User: What is this design, and how does it sit on its target, a bacterial glutaredoxin-like domain protein?

Target sequence: MYIDDQLKEELQKVLSVLTKDVKIVFFTQELECQYCRETKGILTELADINDRLHLEVKNFVNDKADAEKYGVDKIPATVLLDENGKDYGIRYYGIPSGYEFASLLEDIKMLGTGVTGLPQEIEEEVKKIDKPVHMQVFVTPTCPYCPQAVITAHKFAYLNDNIKSDMVEATEFPHLSQKYNVRGVPRTVINESAFLEGAAPEQTVLEKVKEALNTIIV

Starting binder: QSALRRFRRLFRRFFRNFRKFFGDGFNFLIMLFFKQIFLQLLAKNGDDDDALEEAEDIFGFNDDDPGGFYRYDEDNDRSRRFLRLFLRFLQQ

This is the structural model for those sequences.
């Protein structure tokens, strides 16, 4: 049991705001996946709380075509889709536990209501971005600053089809953490070459994205 | 005072300091999530004061860094301890 009765009761209240279905596609594997079983358990229990949440569990090896469709190249991987199955590029790589449980719930609420909560000026600017953007937010479950960074990146992905945004749990993917020189969390990596250290206001994150798009990558 | 009452008081103090990172409405929900892990710390330590001290450390209740990030070396250790307790709870 991953969600006790008291937490379940509170989650029922929080999720009552959903007016649209939310689809969750979860990629897992029985072998050589550190937290796949536990992530599956959390997602299974969460989806059982509200009839608008739909969980589909895929095997990373046997469902390779689906993994390729969503660009999933590491596990555990959680893909969030709207009621029509639209993929906004919102991803979780690793277990969404600890403080990241809040990030997951905010994303579900956004997809199930259509509301980002961003200031309108920021939404307008994000929608104008016309070049590919890939945001990777490195986190750990015990980092209280990390949900702000993840949620902002996922809101940007929701608003613009050119933007894909990942939560990456740094301890589960040490090769990536080393590759991007993750010395603290949250660390936001934009287009492989621009970086933002720590939690930042949405305007600051937007400015960094624009900076990354104007930087010549050598 | 019960250990759970003391835990809730610590979490409430933390929430006032870190409110900007969670948005409205999630403080109680995150407290309930962490309560499950705190019960594992009580079972492990056998002493309320030791369990509460470890909870403050692992959950970051005594951190107020205005820069809004953790150094990876320290937080990697916290995360490993958190996940070990979390996984032990889930295997019951």
């Amino acid at each position: 049991m991953y969600i006790d009765d008291q937490l379940k009761e509170e989650l029922q209240k929080v999720l009552s705001v959903l007016t649209k279905d939310v689809k969750i596609v979860f990629f897992t594997q029985e072998l050589e996946c550190q937290y796949c079983r536990e992530t599956k358990g959390i997602l299974t229990e969460l989806a059982d709380i509200n009839d608008r949440l739909h969980l589909e569990v895929k095997n990373f090896v046997n469902d390779k075509a689906d993994a390729e469709k969503y660009g999933v190249d590491k596990i555990p991987a959680t893909v969030l889709l709207d009621e029509n199955g639209k993929d906004y590029g919102i991803r979780y790589y690793g277990i969404p536990s600890g403080y990241e449980f809040a990030s997951l719930l905010e994303d579900i609420k956004m997809l199930g209501t259509g509301v980002t909560g961003l200031p309108q000026e920021i939404e307008e600017e994000v929608k104008k971005i016309d070049k590919p953007v890939h945001m990777q937010v490195f986190v750990t479950p015990t980092c209280p600053y990390c949900p702000q960074a993840v949620i902002t990146a996922h809101k940007f992905a929701y608003l613009n089809d050119n933007i894909k945004s990942d939560m990456v749990e740094a301890t589960e993917f040490p090769h990536l953490s080393q590759k991007y020189n993750v010395r603290g969390v949250p660390r936001t990596v934009i287009n492989e070459s621009a970086f933002l250290e720590g939690a930042a206001p949405e305007q600051t994150v937007l400015e960094k994205v624009k900076e990354a798009l104007n930087t010549i990558i050598v | 005072q019960s250990a759970l009452r003391r835990f809730r008081r610590l979490f409430r103090r933390f929430f006032r300091n870190f409110r900007k990172f969670f948005g409205d409405g999630f403080n109680f929900l995150i407290m309930l999530f962490f309560k499950q892990i705190f019960l594992q710390l009580l079972a492990k330590n056998g002493d309320d004061d030791d369990a509460l001290e470890e909870a403050e450390d692992i959950f970051g209740f005594n951190d107020d860094d205005p820069g809004g990030f953790y150094r990876y070396d320290e937080d990697n250790d916290r995360s490993r301890r958190f996940l070990r307790l979390f996984l032990r709870f889930l295997q019951q």

Model: It is a 92-residue minibinder with four helices. Helix 1 lies against target Y99, P144 and Y145, and helix 2 covers target L7, F101 and their neighbors. A loop pairs with the backbone of target V185, and helix 4 runs from target T142 toward E38. The structures and binding effects described here all come from computation, not experiment.

User: Taking that as the template, what do the binder swaps F28R, L29I and F86Q do?

Model: They are predicted to strengthen binding. In helix 2, R28 adds a salt bridge to target E10, and I29 extends its packing to target L7, F101 and L105. In helix 4, Q86 gives up hydrophobic contacts but hydrogen-bonds to target S97. Any of these could contribute, and the mutant becomes the template.

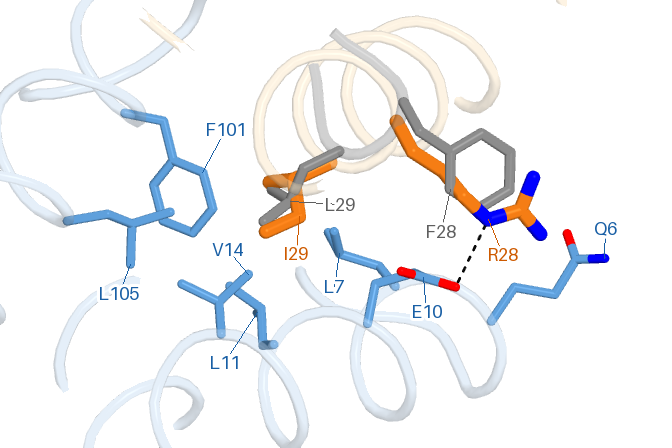
L29I and F28R near target L7, E10 and F101, with old side chains gray, new ones orange and target residues blue. The close-ups each come from a single predicted structure, whose polar contacts are dashed; the text follows the consensus of the predictions, so the two can differ.

User: What about R19S, I29V and L87A?

Model: Predicted binding is about the same, so the template stays. The shorter V29 loses target V14 and L105, A87 hardly reaches target E38, and position 19 has no lasting contact either way. Some trimming seems tolerable here.

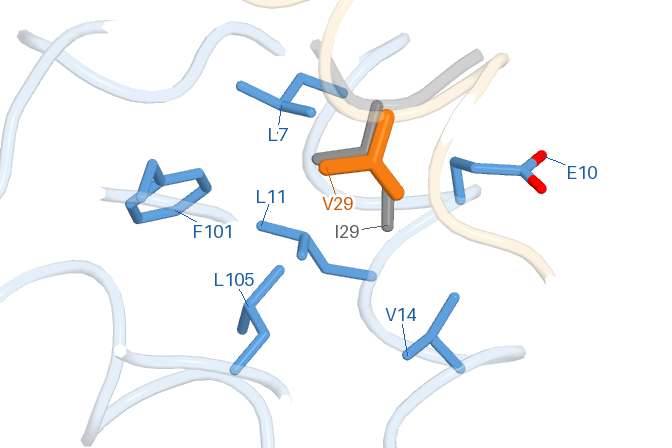
I29V beside target L7, L11, V14 and L105.

User: And L32M, F61K and D65E?

Model: This mutant ranks lower. M32 keeps leucine's partners, target Q6, L7 and E10. In the loop, K61 loses a marginal contact with target Y99, and E65 slips away from target Y145, as does binder F18. Looser packing around Y145 may be the cost.

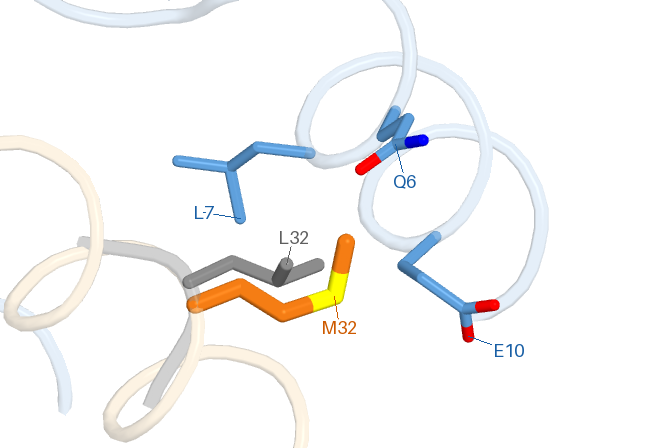
L32M beside target Q6, L7 and E10.

User: How do F22L, I30Y and S79V fare?

Model: Predicted affinity is essentially unchanged. L22 moves from target P147 to Y99 and P144, and Y30 adds a hydrogen bond to that tyrosine's backbone. V79 trades a backbone hydrogen bond with target T142 for packing on T140, P141 and T171. Gains and losses may cancel.

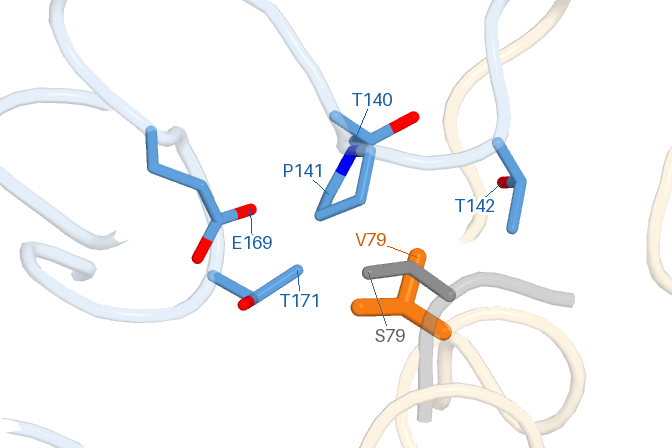
S79V among target T140, P141, T142 and T171.

User: What happens with F33M, Q36E and F89Y?

Model: The ranking holds steady. M33 keeps target L7 and F101 but leaves S97 and G98, while Y89 stays peripheral. E36 loses a hydrogen bond to the backbone of target Y2 and brings negative charge near target D4. That looks unfavorable, yet no net penalty appears.

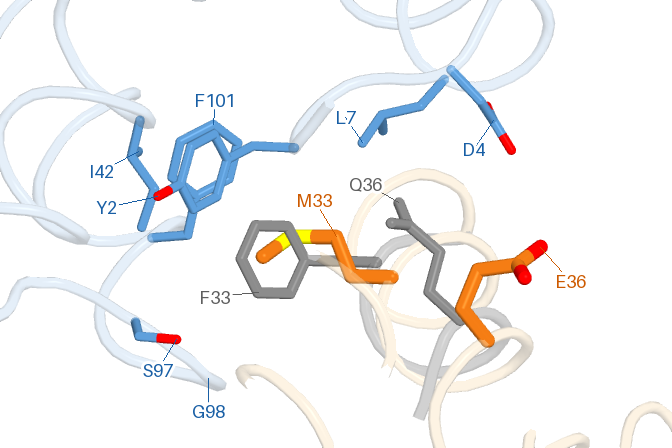
F33M and Q36E near target Y2, D4, L7 and F101.

User: And L32V, R71V and N76G?

Model: Predicted binding is far weaker. V32 no longer reaches target E10, and G76 loses its packing on target T171, although V71 gains contacts with target Y145 and V185. Valine and glycine both favor helices poorly, so they might also destabilize helices 2 and 4.

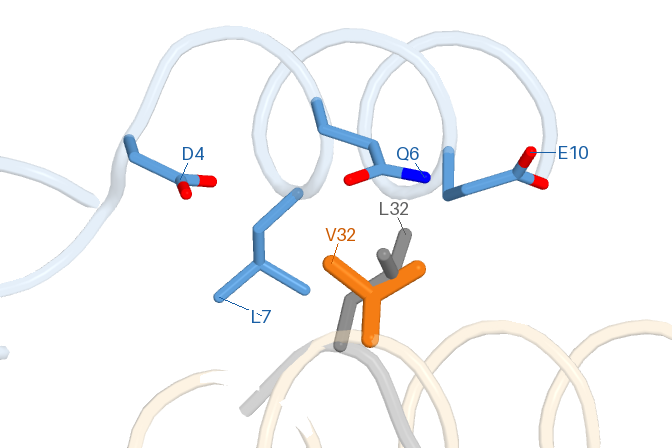
L32V beside target Q6, L7 and E10.

User: What do I58R, S79L and L83F give?

Model: The mutant ranks far lower, and its placement on the target is too uncertain to read contacts from. In the template, I58 only grazes target T142, S79 hydrogen-bonds to it, and L83 nestles against target Y35, I95 and P141. Larger side chains may crowd this area.

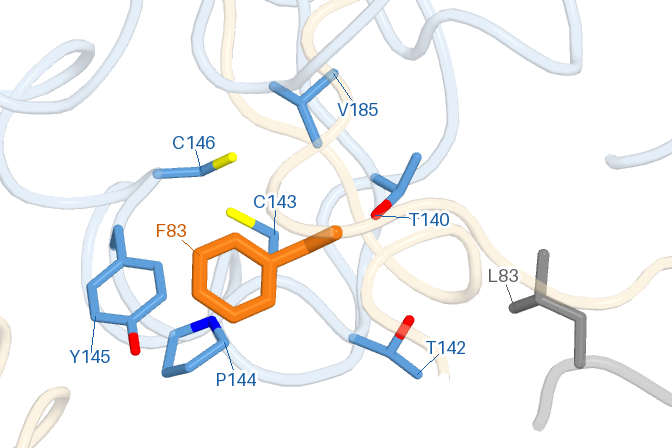
L83F, with the mutant overlaid on the template's pose and target T140, T142 to C146 and V185 drawn.

User: What if S79L comes with F21H and F89W?

Model: That combination is predicted to weaken binding. H21 adds a hydrogen bond to target Q148, and W89 packs on target D4. L79 takes up target P141 as binder L83 loses it, and both binder residues 75 and 79 lose hydrogen bonds to target T142. Disturbing that polar anchor may contribute.

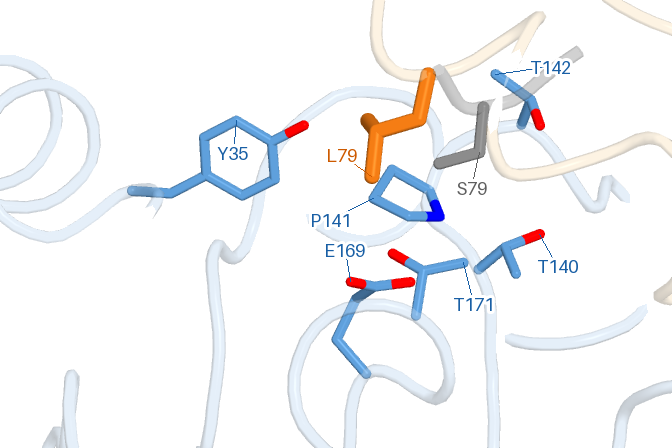
S79L near target T140, P141 and T142.

User: How about F18Y, Q36M and G67D?

Model: They make little difference to predicted affinity. Y18 hydrogen-bonds to target Y145 but leaves P144. M36 replaces the hydrogen bond to target Y2 with packing on Y2 and D4, and D67 merely brushes target G198 and A199.

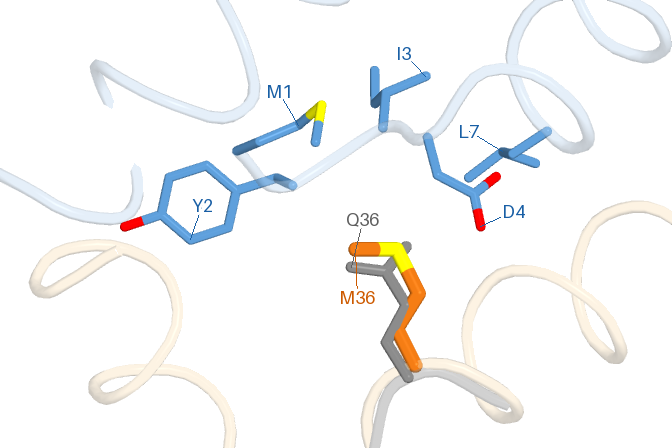
Q36M beside target Y2 and D4.

User: And Q36R, Y70I and L87R?

Model: Predicted affinity is higher, making this the new template. R36 forms a salt bridge with target D4 and hydrogen-bonds to the backbone of target M1 and Y2. R87 bridges to target E38 and bonds to the backbone of target Q34. I70 preserves tyrosine's packing and its backbone pairing with target V185. Matching the two acidic residues is a plausible explanation, though no swap is isolated.

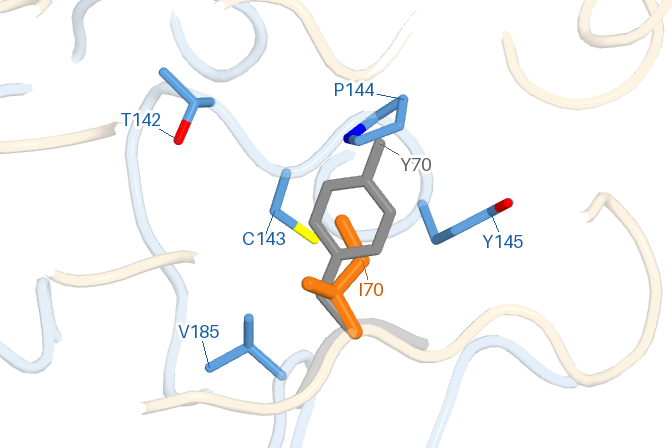
Y70I against target C143, P144, Y145 and V185.

User: What comes of F26L, F34W and F69M?

Model: The mutant ranks level with the template. L26 keeps target L105 and E106 but drops V14, A102 and K109. W34 stays on target G98 and Y99 and adds T142, while M69 retains phenylalanine's partners. These positions seem to accept other sizable hydrophobic residues.

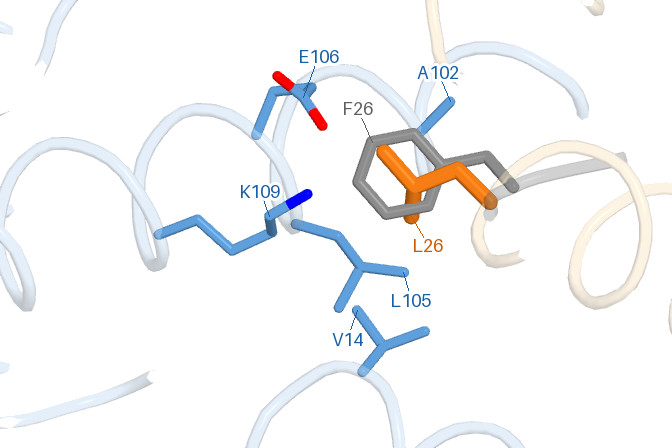
F26L near target V14, A102, L105, E106 and K109.

User: And L32S, F59V and F69Y?

Model: These are predicted to impair binding. Small, polar S32 keeps only target L7, losing Q6 and E10. V59 preserves the backbone hydrogen bond to target Y99, and Y69 adds one to the backbone of target G184. Position 32 is the likeliest cause, since all three mutants replacing its leucine rank lower, though each carries other swaps.

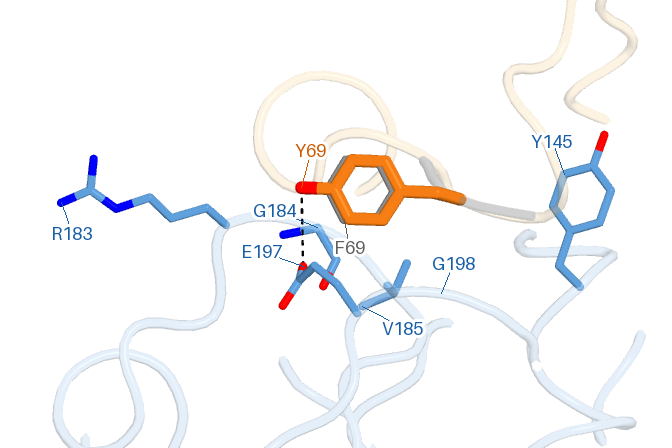
F69Y beside target G184, E197 and G198.

User: What about I29W, F34L and F82A?

Model: Predicted affinity is much lower. W29 loses target E10 and V14, and nearby binder F26 sheds several contacts, suggesting that tryptophan is too bulky. L34 and A82 both lose target G98, and A82 also leaves P141. Glycine exposes backbone that flat rings can cover, so removing both phenylalanines may hurt too.

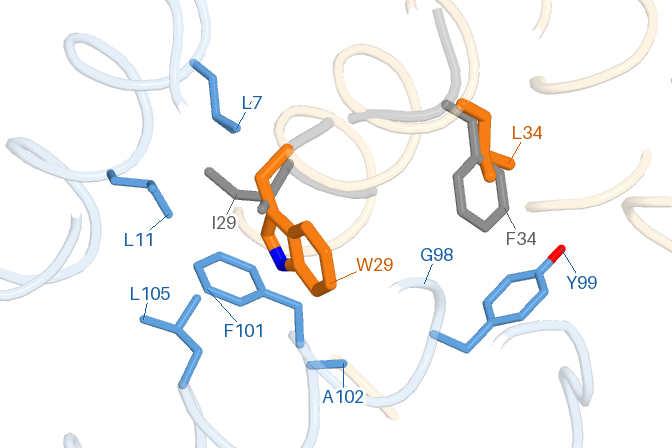
I29W and F34L near target L7, L11, G98, Y99 and F101.

User: How do I30K, F61N and L83N do?

Model: They are predicted to weaken binding greatly, and no reliable bound arrangement emerges. In the template, I30 packs on target Y99 and A102, L83 sits on target Y35, I95 and P141, and F61 contributes little contact. Putting charged or polar groups on those hydrophobic patches probably costs packing and favorable contact with water.

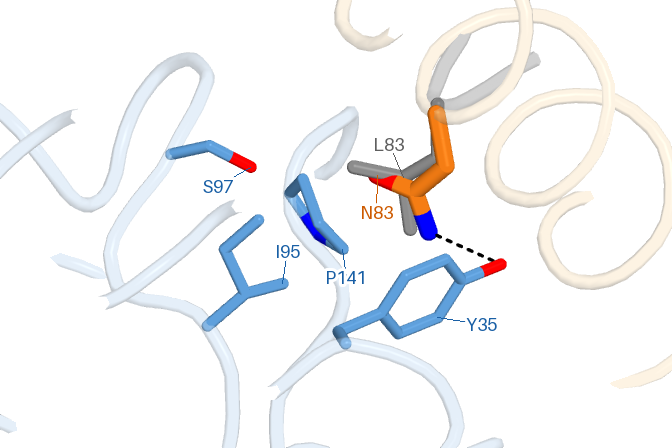
L83N among target Y35, I95, S97 and P141.

User: And I29V, D64P and S79L?

Model: Predicted binding hardly changes. V29 again loses target V14, and P64, like aspartate, only skims target Y145. L79 packs on target P141 and T171, where serine in this template makes only glancing contact. Leucine at 79 is therefore not always harmful, which weakens the case against it in the earlier mutants.

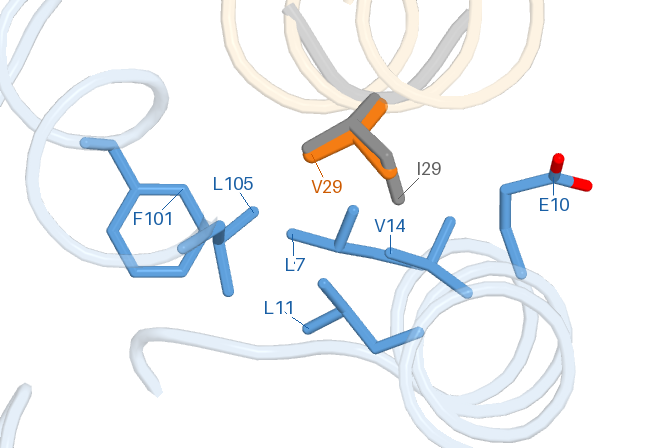
I29V near target L7, L11, V14 and F101.

User: What do F59Y, G67K and I70V do?

Model: They leave the ranking about where it is. Y59 keeps the backbone hydrogen bond to target Y99, and K67 finds no stable partner. V70 loses target P144 but still pairs with V185. Bonds made through the binder's backbone can survive a change of side chain, which may explain the tolerance.

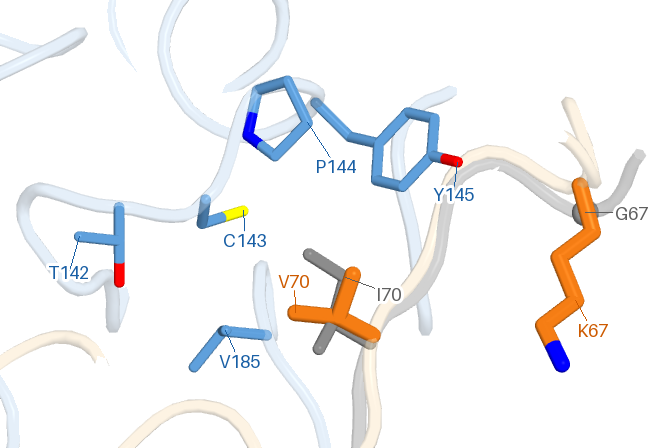
I70V beside target C143, P144, Y145 and V185.

User: And F26L, F33I and D64I?

Model: This mutant is predicted to improve binding and becomes the template. I33 packs on target L7 and F101, whereas F33 in the outgoing template lies on S97 and G98. L26 again narrows its contacts to target L105 and E106. I64 scarcely meets target Y145, but neighboring binder D63 gains a backbone hydrogen bond to it. A better hydrophobic fit at 33 is plausible, though the credit cannot be divided.

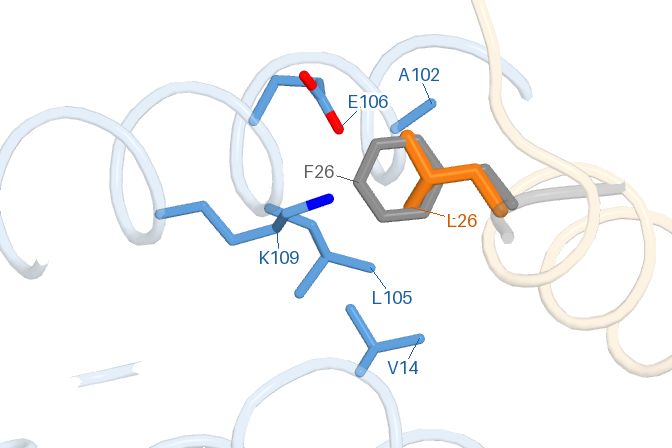
F26L beside target L105 and E106, with V14, A102 and K109 also drawn.

User: Which design is best overall?

Model: That latest template, which ranks far higher than the start and has a confidently predicted interface. It carries F26L, F28R, L29I, F33I, Q36R, D64I, Y70I, F86Q and L87R.

Final binder: QSALRRFRRLFRRFFRNFRKFFGDGLNRIIMLIFKRIFLQLLAKNGDDDDALEEAEDIFGFNDIDPGGFIRYDEDNDRSRRFLRLQRRFLQQ

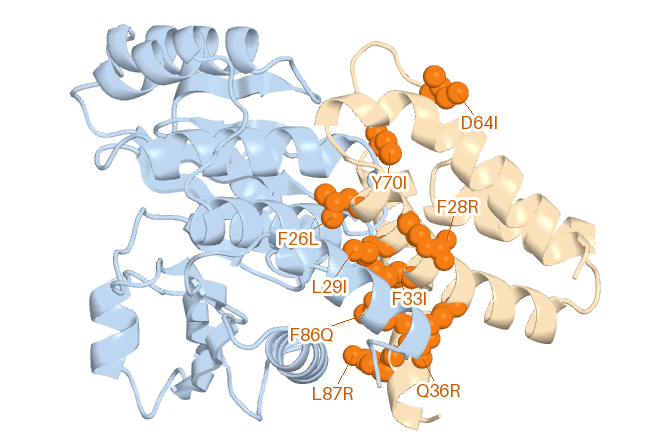
The final complex, with the target pale blue, the binder pale orange and side chains that differ from the start as orange spheres.

User: So what does this target want from a binder?

Model: The predictions favor a hydrophobic center bordered by polar partners, with the caution that every swap comes in a group. At binder 29 and 33, medium aliphatic side chains suit the patch around target L7 and F101. Leucine is favored at 32 and at 83, the latter against target Y35, I95 and P141. Position 30 suits isoleucine or tyrosine against target Y99, and aromatic rings at 34 and 82 cover target G98.

At the edges, the favored design has arginines at 28, 36 and 87 facing target E10, D4 and E38, and glutamine at 86 bonding to target S97. It keeps the backbone pairing of binder 70 and 72 with target V185 and R183, along with hydrogen bonds from binder 75 and 79 to target T142.

The predictions argue against mutants that shorten 32, put tryptophan at 29, remove the rings at 34 and 82, place lysine at 30, or make 83 polar or bulkier.